# Designing an antibody against a bacterial ribonuclease P protein

The most distinctive residue of the site was the lysine that ended the target chain, offering a long side chain for packing and exposed backbone atoms for hydrogen bonds. The target was the protein component of bacterial ribonuclease P, and the binder an antibody Fv. Every structure and effect on binding described here was computed, not measured.

Target: MLPRGNRLTSKRDFERVKQKGTLFNKGSIGLSVYNRGDQKPTRVGIIVSLKVSKKAVDRNKIKRMIRESIRRKLDSFKKGYDIVFLTKTSIIDKDSKSVDGNIANLLERGGLVEK

Starting design: VH: EVQLQESGPSLVKPSQTLSLTCSVTGDSITQNKWSWIRKFPGNKLEYMGYIKRKDKKYYHPSLKSRISITRDTSKNQYYLQLNSVTTEDTATYYCASLRRGVWGAGTTVTVSS VL: DIVLTQSPATLSVTPGDSVSLSCRASQSVDDYLHWYQQKSHESPRLLIKYTTERHSGIPSRFSGSGSGTDFTLSINSVETEDFGMYFCQQSQSDPYTFGGGTKLEIK

The predicted pose of the binder on its target:
Amino acid sequence: MLPRGNRLTSKRDFERVKQKGTLFNKGSIGLSVYNRGDQKPTRVGIIVSLKVSKKAVDRNKIKRMIRESIRRKLDSFKKGYDIVFLTKTSIIDKDSKSVDGNIANLLERGGLVEK
Amino acid sequence: EVQLQESGPSLVKPSQTLSLTCSVTGDSITQNKWSWIRKFPGNKLEYMGYIKRKDKKYYHPSLKSRISITRDTSKNQYYLQLNSVTTEDTATYYCASLRRGVWGAGTTVTVSS
Amino acid sequence: DIVLTQSPATLSVTPGDSVSLSCRASQSVDDYLHWYQQKSHESPRLLIKYTTERHSGIPSRFSGSGSGTDFTLSINSVETEDFGMYFCQQSQSDPYTFGGGTKLEIK
Repeated sequence: MLPRGNRLTSKRDFERVKQKGTLFNKGSIGLSVYNRGDQKPTRVGIIVSLKVSKKAVDRNKIKRMIRESIRRKLDSFKKGYDIVFLTKTSIIDKDSKSVDGNIANLLERGGLVEK
Repeated sequence: EVQLQESGPSLVKPSQTLSLTCSVTGDSITQNKWSWIRKFPGNKLEYMGYIKRKDKKYYHPSLKSRISITRDTSKNQYYLQLNSVTTEDTATYYCASLRRGVWGAGTTVTVSS
Repeated sequence: DIVLTQSPATLSVTPGDSVSLSCRASQSVDDYLHWYQQKSHESPRLLIKYTTERHSGIPSRFSGSGSGTDFTLSINSVETEDFGMYFCQQSQSDPYTFGGGTKLEIK
């Protein structure tokens, strides 16, 4: 579970990131990055659509896998961003190592972590 | 606008310590990764190491016994020390923030008696 | 260490020609492959990051492609200001390494 200050929760904030953010893609994962322009903690949202799986247990497993990868990297995050991870249907077939590598790539390209 | 500028001696005698300063403007050196790269005669580039957030550092294995990268946050500067230099350390030295595409102008250091 | 081999070592062309510069990695670098230009007496200039992403301010005649171990920088219709050295650089693993360079020169 991500710390409370690092969670993107409101529908309005999700929509802002989806509409105004810069989108990056790697494998079965996308990342939309919105720079708030402040120094408050970066907030993270995760969307796993019904198109990936109709079963909630599957979608929750995928969310957990992504959340765990993010948790291990939070110490390296720059402040001041709202970011949303988006999943493509092919993510159902990916293991945690593959997902972790793609998340690391996206965070770096999106400017959230240093290279 | 981020800018980097190297400063230090242009001539160093063998066995001495090479010391260079990178002055950074337009960004805080407490954020991001700050690198040292050198270019040998013959156009070979070598990544020497970096300093980043929380004073974390990386050094090229071939230099690990002789290199030190440090910083002074009050001056917004970071430094390269290379001990026990030989003529093989003759190169142009750059400070850089690589993925941001920002490099200093470079400073040529000759190691000679 | 990951070795990057650039070819050709020298490429002689006339302005207006289109060219491709090769970079091969000794092991996979995924998409962590970047391209730099360096003209005489200048600092390196970032052209392409992460294989295909043009850096801000870089003309569209520059493009990158490839993956894993085989990478290409393409210059469509070379201009006179494009002559100089080109280096690839990998950031997949420490130590970061550079290729030996390709010199692009006027024919």

H: and L: mark the binder's heavy and light chains, each numbered sequentially, and target residues carry no prefix. Initially, the heavy chain met Asp75, Lys78 and the tail residues Glu114 and Lys115, while the light chain mainly faced Lys26 and the helix bearing Asn105, Glu108 and Arg109. Each mutant was built on, and compared with, the best design so far.

## H:Lys56 to Phe, H:Arg99 to Tyr, L:Tyr32 to His

Phenylalanine in place of H:Lys56, tyrosine in place of H:Arg99 and histidine in place of L:Tyr32 gave a far poorer predicted binder. H:Arg99 had rested against Lys115 and L:Tyr32 against Asn105, while H:Lys56 had no regular partner. The mutant could not be placed reliably, leaving the cause unresolved.

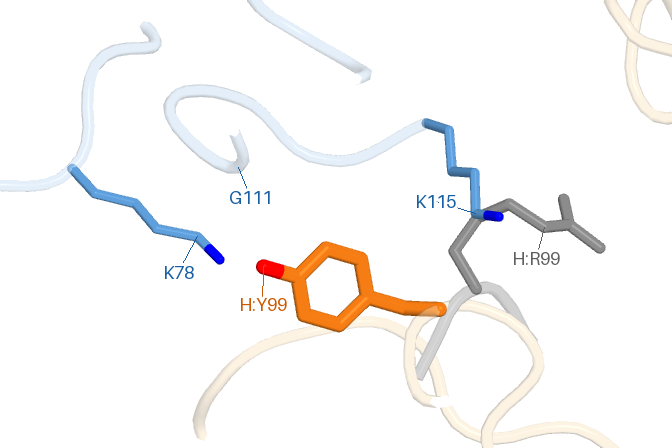
Tyrosine (orange) in place of H:Arg99 (gray), with target Lys78, Gly111 and Lys115 (blue). The close-ups each come from a single predicted structure, whose polar contacts are dashed; the text counts only contacts that most of the models share.

## H:Lys33 to Trp

Tryptophan in place of H:Lys33 was predicted to stabilize the complex. This CDR-H1 lysine had touched Glu114 and Lys115 and hydrogen-bonded to the latter's backbone. Tryptophan kept only the Lys115 packing, but H:Arg99 gained a bond to the Val113 backbone, which perhaps outweighed its new proximity to the positive Lys78. The tryptophan was carried forward.

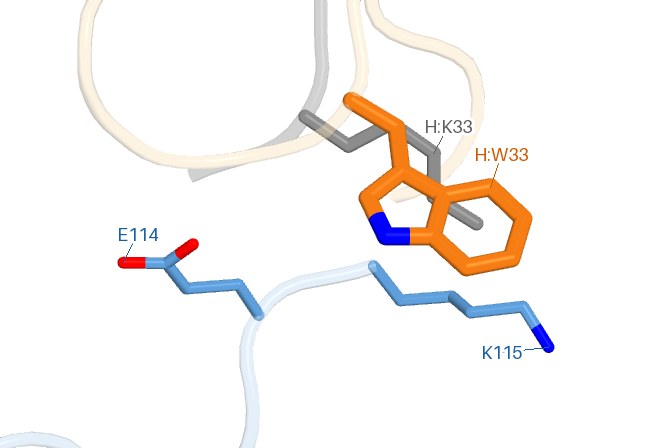
Tryptophan in place of H:Lys33, with target Glu114 and Lys115.

## H:Arg99 to Met

With methionine in place of H:Arg99, the modelled interface deteriorated sharply. The CDR-H3 arginine had packed against Lys115 and hydrogen-bonded to the backbones of Glu108 and Val113. No dependable pose emerged, suggesting that this design relied on bonds a methionine side chain cannot donate.

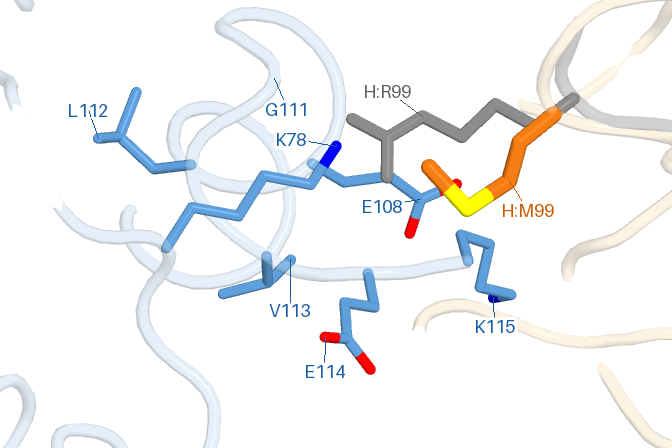
Methionine in place of H:Arg99, overlaid on the earlier pose, with target Glu108, Val113 and Lys115.

## H:Gln31 to Gly, L:Tyr96 to Arg

The mutant with glycine in place of H:Gln31 and arginine in place of L:Tyr96 badly underperformed in silico. The glutamine had only grazed Glu114, whereas the tyrosine had hydrogen-bonded to Lys115. Arginine might have repelled that lysine, but the pose was too uncertain to tell.

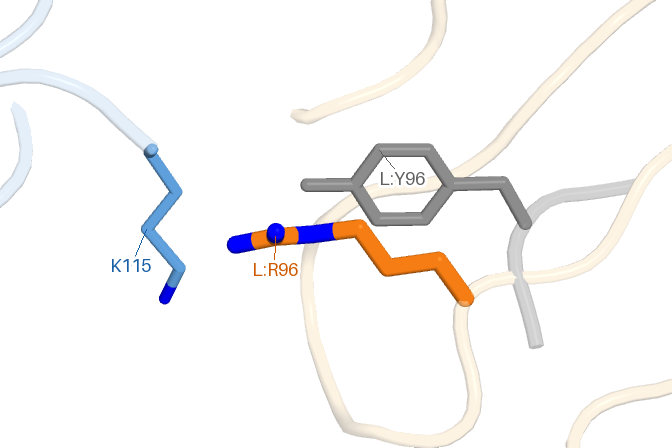
Arginine in place of L:Tyr96, with target Lys115.

## H:Asn32 to Leu

Leucine in place of H:Asn32 was predicted to diminish binding greatly. Asparagine had brushed Lys78, Glu114 and Lys115. Leucine packed against Glu114, but H:Arg53 lost its salt bridge to that glutamate and H:Arg99 its bond to Val113. Among these neighbours, the packing apparently came at the expense of polar contacts.

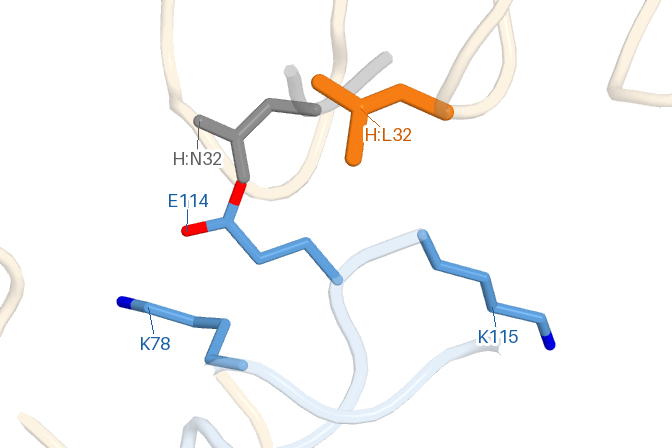
Leucine in place of H:Asn32, with target Lys78, Glu114 and Lys115.

## H:Trp33 to Arg, L:Tyr32 to Arg, L:Tyr50 to Phe

Arginine in place of both H:Trp33 and L:Tyr32, with phenylalanine in place of L:Tyr50, was predicted to destabilize the complex. H:Arg33 exchanged Lys115 packing for a bond from its backbone to Glu114. L:Arg32 left Asn105 for a salt bridge with Glu108, but lay near the like-charged Lys115. L:Phe50 lacked the hydroxyl that had bonded to Glu108. No single substitution could be blamed.

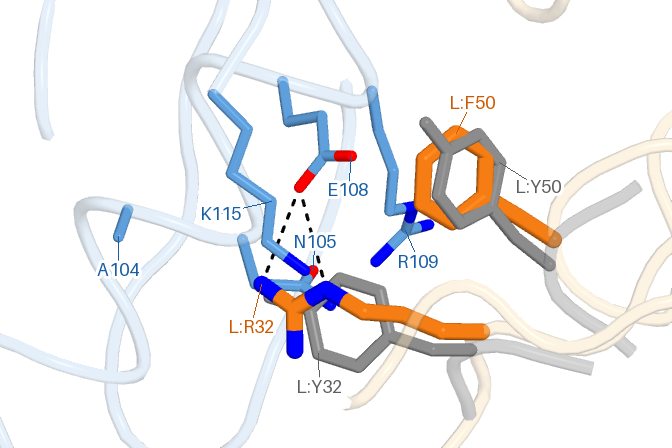
Arginine in place of L:Tyr32 and phenylalanine in place of L:Tyr50, with target Asn105, Glu108, Arg109 and Lys115.

## H:Asn32 to Asp, H:Arg53 to Lys, L:Tyr32 to Lys

Aspartate in place of H:Asn32, with lysine in place of both H:Arg53 and L:Tyr32, made a much poorer predicted binder. H:Arg53 had formed salt bridges with Asp75 and Glu114, an arrangement perhaps harder for lysine's single amine. Without a trustworthy pose, the other substitutions remained equally suspect.

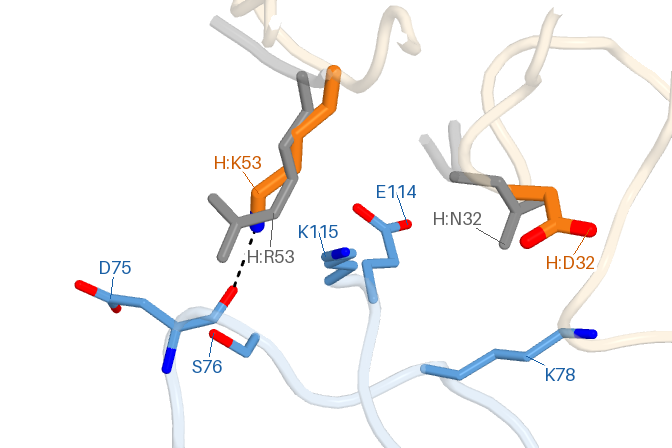
Lysine in place of H:Arg53 and aspartate in place of H:Asn32, with target Asp75, Lys78 and Glu114.

## L:Tyr32 to Arg, L:Tyr50 to Phe

Arginine in place of L:Tyr32 and phenylalanine in place of L:Tyr50, now with H:Trp33 retained, underperformed in silico. Again L:Arg32 paired with Glu108 close to Lys115, the hydroxyl bond to Glu108 vanished, and H:Arg53 lost Glu114. The new salt bridge seemingly could not repay these costs.

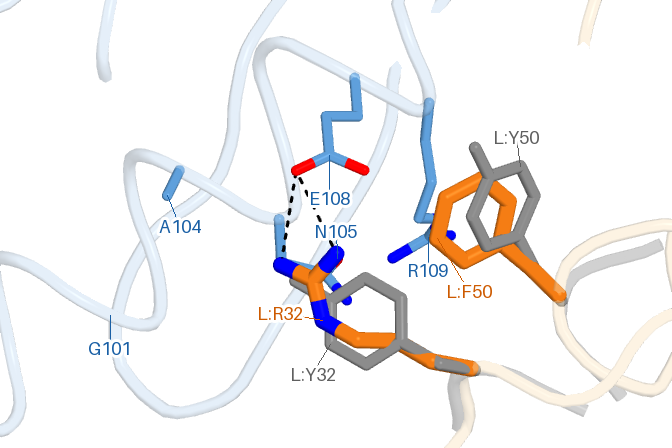
Arginine in place of L:Tyr32 and phenylalanine in place of L:Tyr50, with target Asn105, Glu108 and Arg109.

## H:Arg99 to Val, L:Glu53 to Thr

Valine in place of H:Arg99 and threonine in place of L:Glu53 were predicted to destabilize the complex severely. The mutant found no credible pose. Valine could not reproduce arginine's bonds to the target backbone, nor threonine the glutamate's salt bridge with Arg109, so either loss may have mattered.

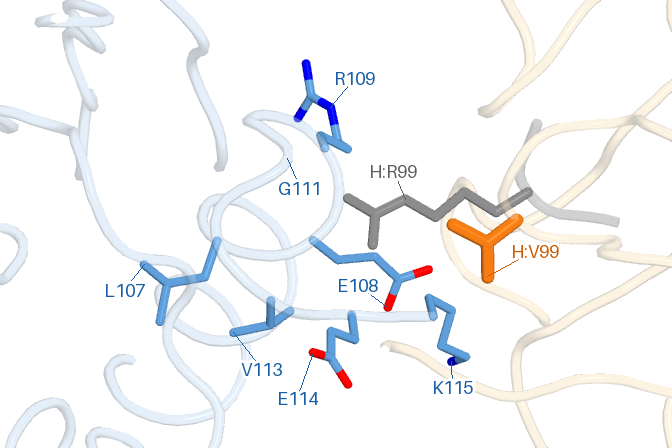
Valine in place of H:Arg99, overlaid on the earlier pose, with target Glu108, Val113 and Lys115.

## L:Tyr96 to Thr

Threonine in place of L:Tyr96 was predicted to diminish binding. The CDR-L3 tyrosine had hydrogen-bonded to Lys115, whereas threonine, probably too short to reach, made no lasting contact. H:Arg99 also lost its bond to Val113.

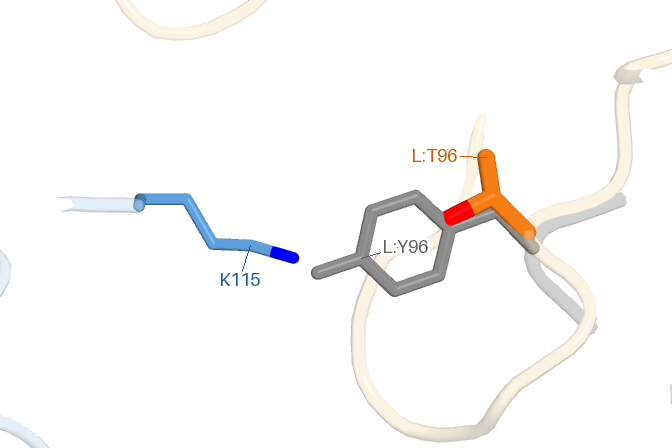
Threonine in place of L:Tyr96, with target Lys115.

## H:Asn32 to Leu, H:Trp33 to Arg, H:Arg99 to Met

Leucine in place of H:Asn32, arginine in place of H:Trp33 and methionine in place of H:Arg99 together outperformed the best design so far in silico. The pose shifted. Leucine packed against Lys78, Val113 and Glu114, arginine hydrogen-bonded to the Lys115 backbone and through its own backbone to Glu114, and methionine lay against Glu108, Gly111 and Glu114. H:Asp27 gained a salt bridge with Lys78, and H:Gln31 engaged Lys78 and the Lys79 backbone, although H:Arg53 lost Glu114 and L:Tyr50 its bond to Glu108.

Leucine and methionine had each fared very poorly alone, so the benefit probably depended on the combination settling into a new pose. All three were kept.

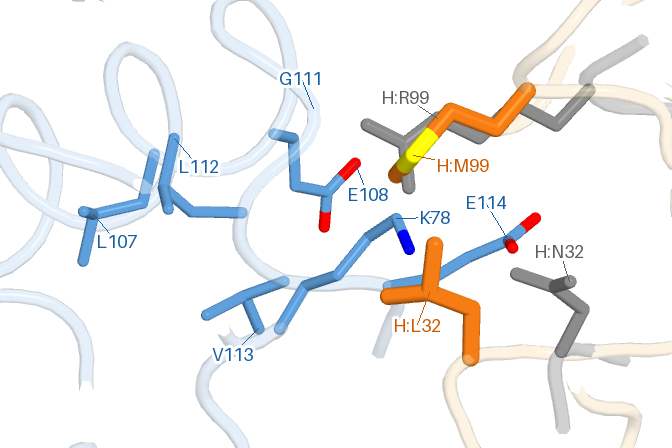
Methionine in place of H:Arg99 and leucine in place of H:Asn32, with target Lys78, Glu108, Gly111, Val113 and Glu114.

## L:Tyr32 to Asn

With asparagine in place of L:Tyr32, the modelled interface deteriorated greatly. The CDR-L1 ring had lain against Asn105 and Lys115, but asparagine merely skimmed Glu108 and Lys115, and H:Met99 lost contact with Glu108. The small amide presumably left too much space unfilled.

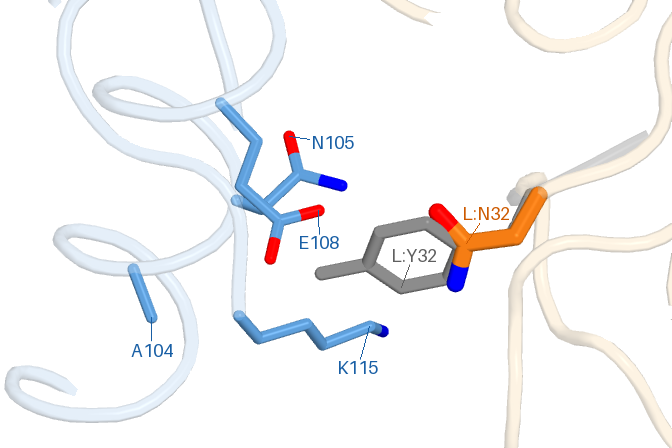
Asparagine in place of L:Tyr32, with target Asn105, Glu108 and Lys115.

## H:Tyr58 to Asp, L:Tyr50 to Phe

Aspartate in place of H:Tyr58 and phenylalanine in place of L:Tyr50 were predicted to boost binding. Phenylalanine preserved the CDR-L2 packing against Glu108 and Arg109, and the hydroxyl, no longer bonded to Glu108, was probably now dispensable. Neither residue at H:58 held a target contact, though H:Lys52 newly met Lys115. The contacts did not fully explain the gain or reveal which substitution supplied it. Both were carried forward.

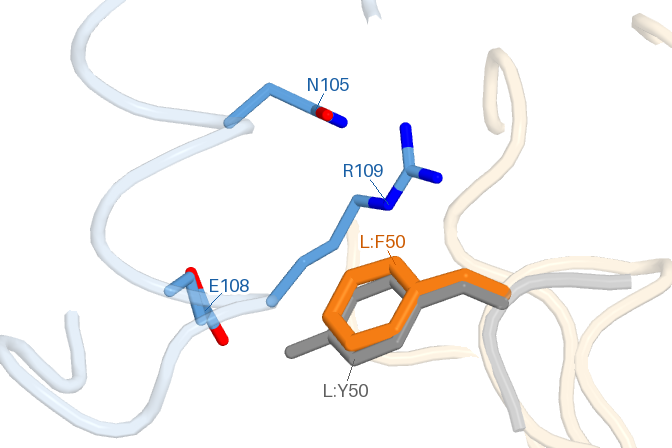
Phenylalanine in place of L:Tyr50, with target Asn105, Glu108 and Arg109.

## L:Asp31 to Gly, L:Tyr32 to Trp

Glycine in place of L:Asp31 and tryptophan in place of L:Tyr32 yielded a far poorer predicted binder. Glycine surrendered salt bridges with Lys26 and Arg109 and a hydrogen bond to Asn105, and L:Asp30 also lost Lys26. Tryptophan kept Asn105 but traded Lys115 for Glu108. The lost charge pairing was a plausible cause, though the larger ring may have contributed.

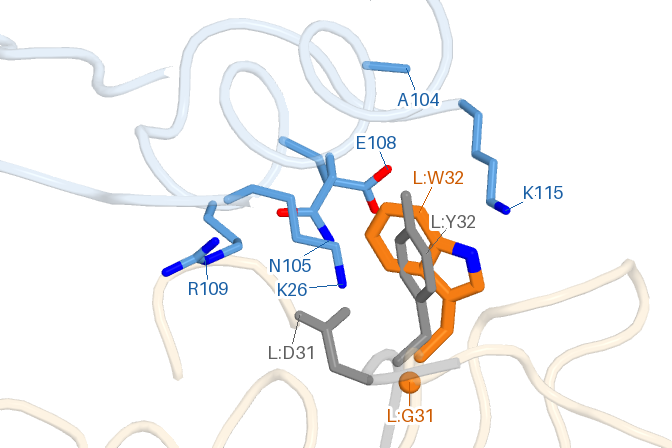
Tryptophan in place of L:Tyr32 and glycine in place of L:Asp31, with target Lys26, Asn105, Glu108 and Arg109.

## H:Asp27 to Tyr, H:Lys52 to Tyr

Tyrosine in place of both H:Asp27 and H:Lys52 was predicted to destabilize the complex strongly. H:Tyr27 reduced the Lys78 salt bridge to a glancing contact, while H:Tyr52 swapped Lys115 packing for a bond to the Glu114 backbone. H:Gln31 lost Lys78 and Lys79, and H:Leu32 lost Val113, suggesting that CDR-H1 had loosened.

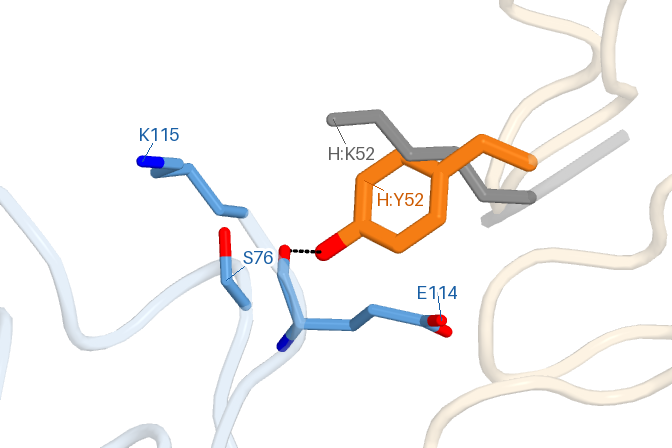
Tyrosine in place of H:Lys52, with target Ser76, Glu114 and Lys115.

## The resulting design and what the target wanted

The best design overall, a far better predicted binder than the start, carried H:Leu32, H:Arg33, H:Asp58, H:Met99 and L:Phe50, and its interface was confidently modelled.

Final design: VH: EVQLQESGPSLVKPSQTLSLTCSVTGDSITQLRWSWIRKFPGNKLEYMGYIKRKDKKDYHPSLKSRISITRDTSKNQYYLQLNSVTTEDTATYYCASLMRGVWGAGTTVTVSS VL: DIVLTQSPATLSVTPGDSVSLSCRASQSVDDYLHWYQQKSHESPRLLIKFTTERHSGIPSRFSGSGSGTDFTLSINSVETEDFGMYFCQQSQSDPYTFGGGTKLEIK

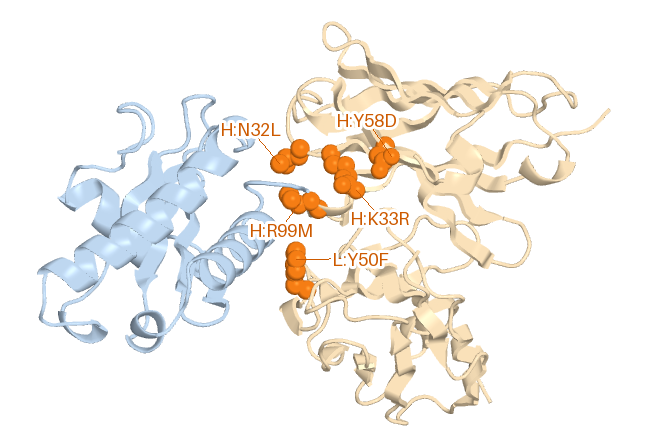
The whole final complex, with the target pale blue, the binder pale orange and side chains that differ from the start as orange spheres.

The predictions favored a binder that enclosed the target's tail. That meant nonpolar side chains at H:32 and H:99, introduced together with arginine at H:33, plus tyrosine at L:32 against Asn105 and Lys115. An aromatic ring at L:50 covered Glu108 and Arg109 and needed no hydroxyl in the final pose.

Around this core, the favored design matched charges: H:Asp27 with Lys78, L:Asp30 and L:Asp31 with Lys26, L:Asp31 and L:Glu53 with Arg109, and H:Arg53 and H:Lys54 with Asp75. The predictions disfavored mutants that removed those binder acids or put positive charge at L:32 or L:96, though such changes always came with others. They also disfavored shrinking either of those tyrosines, and introducing H:Leu32 or H:Met99 alone.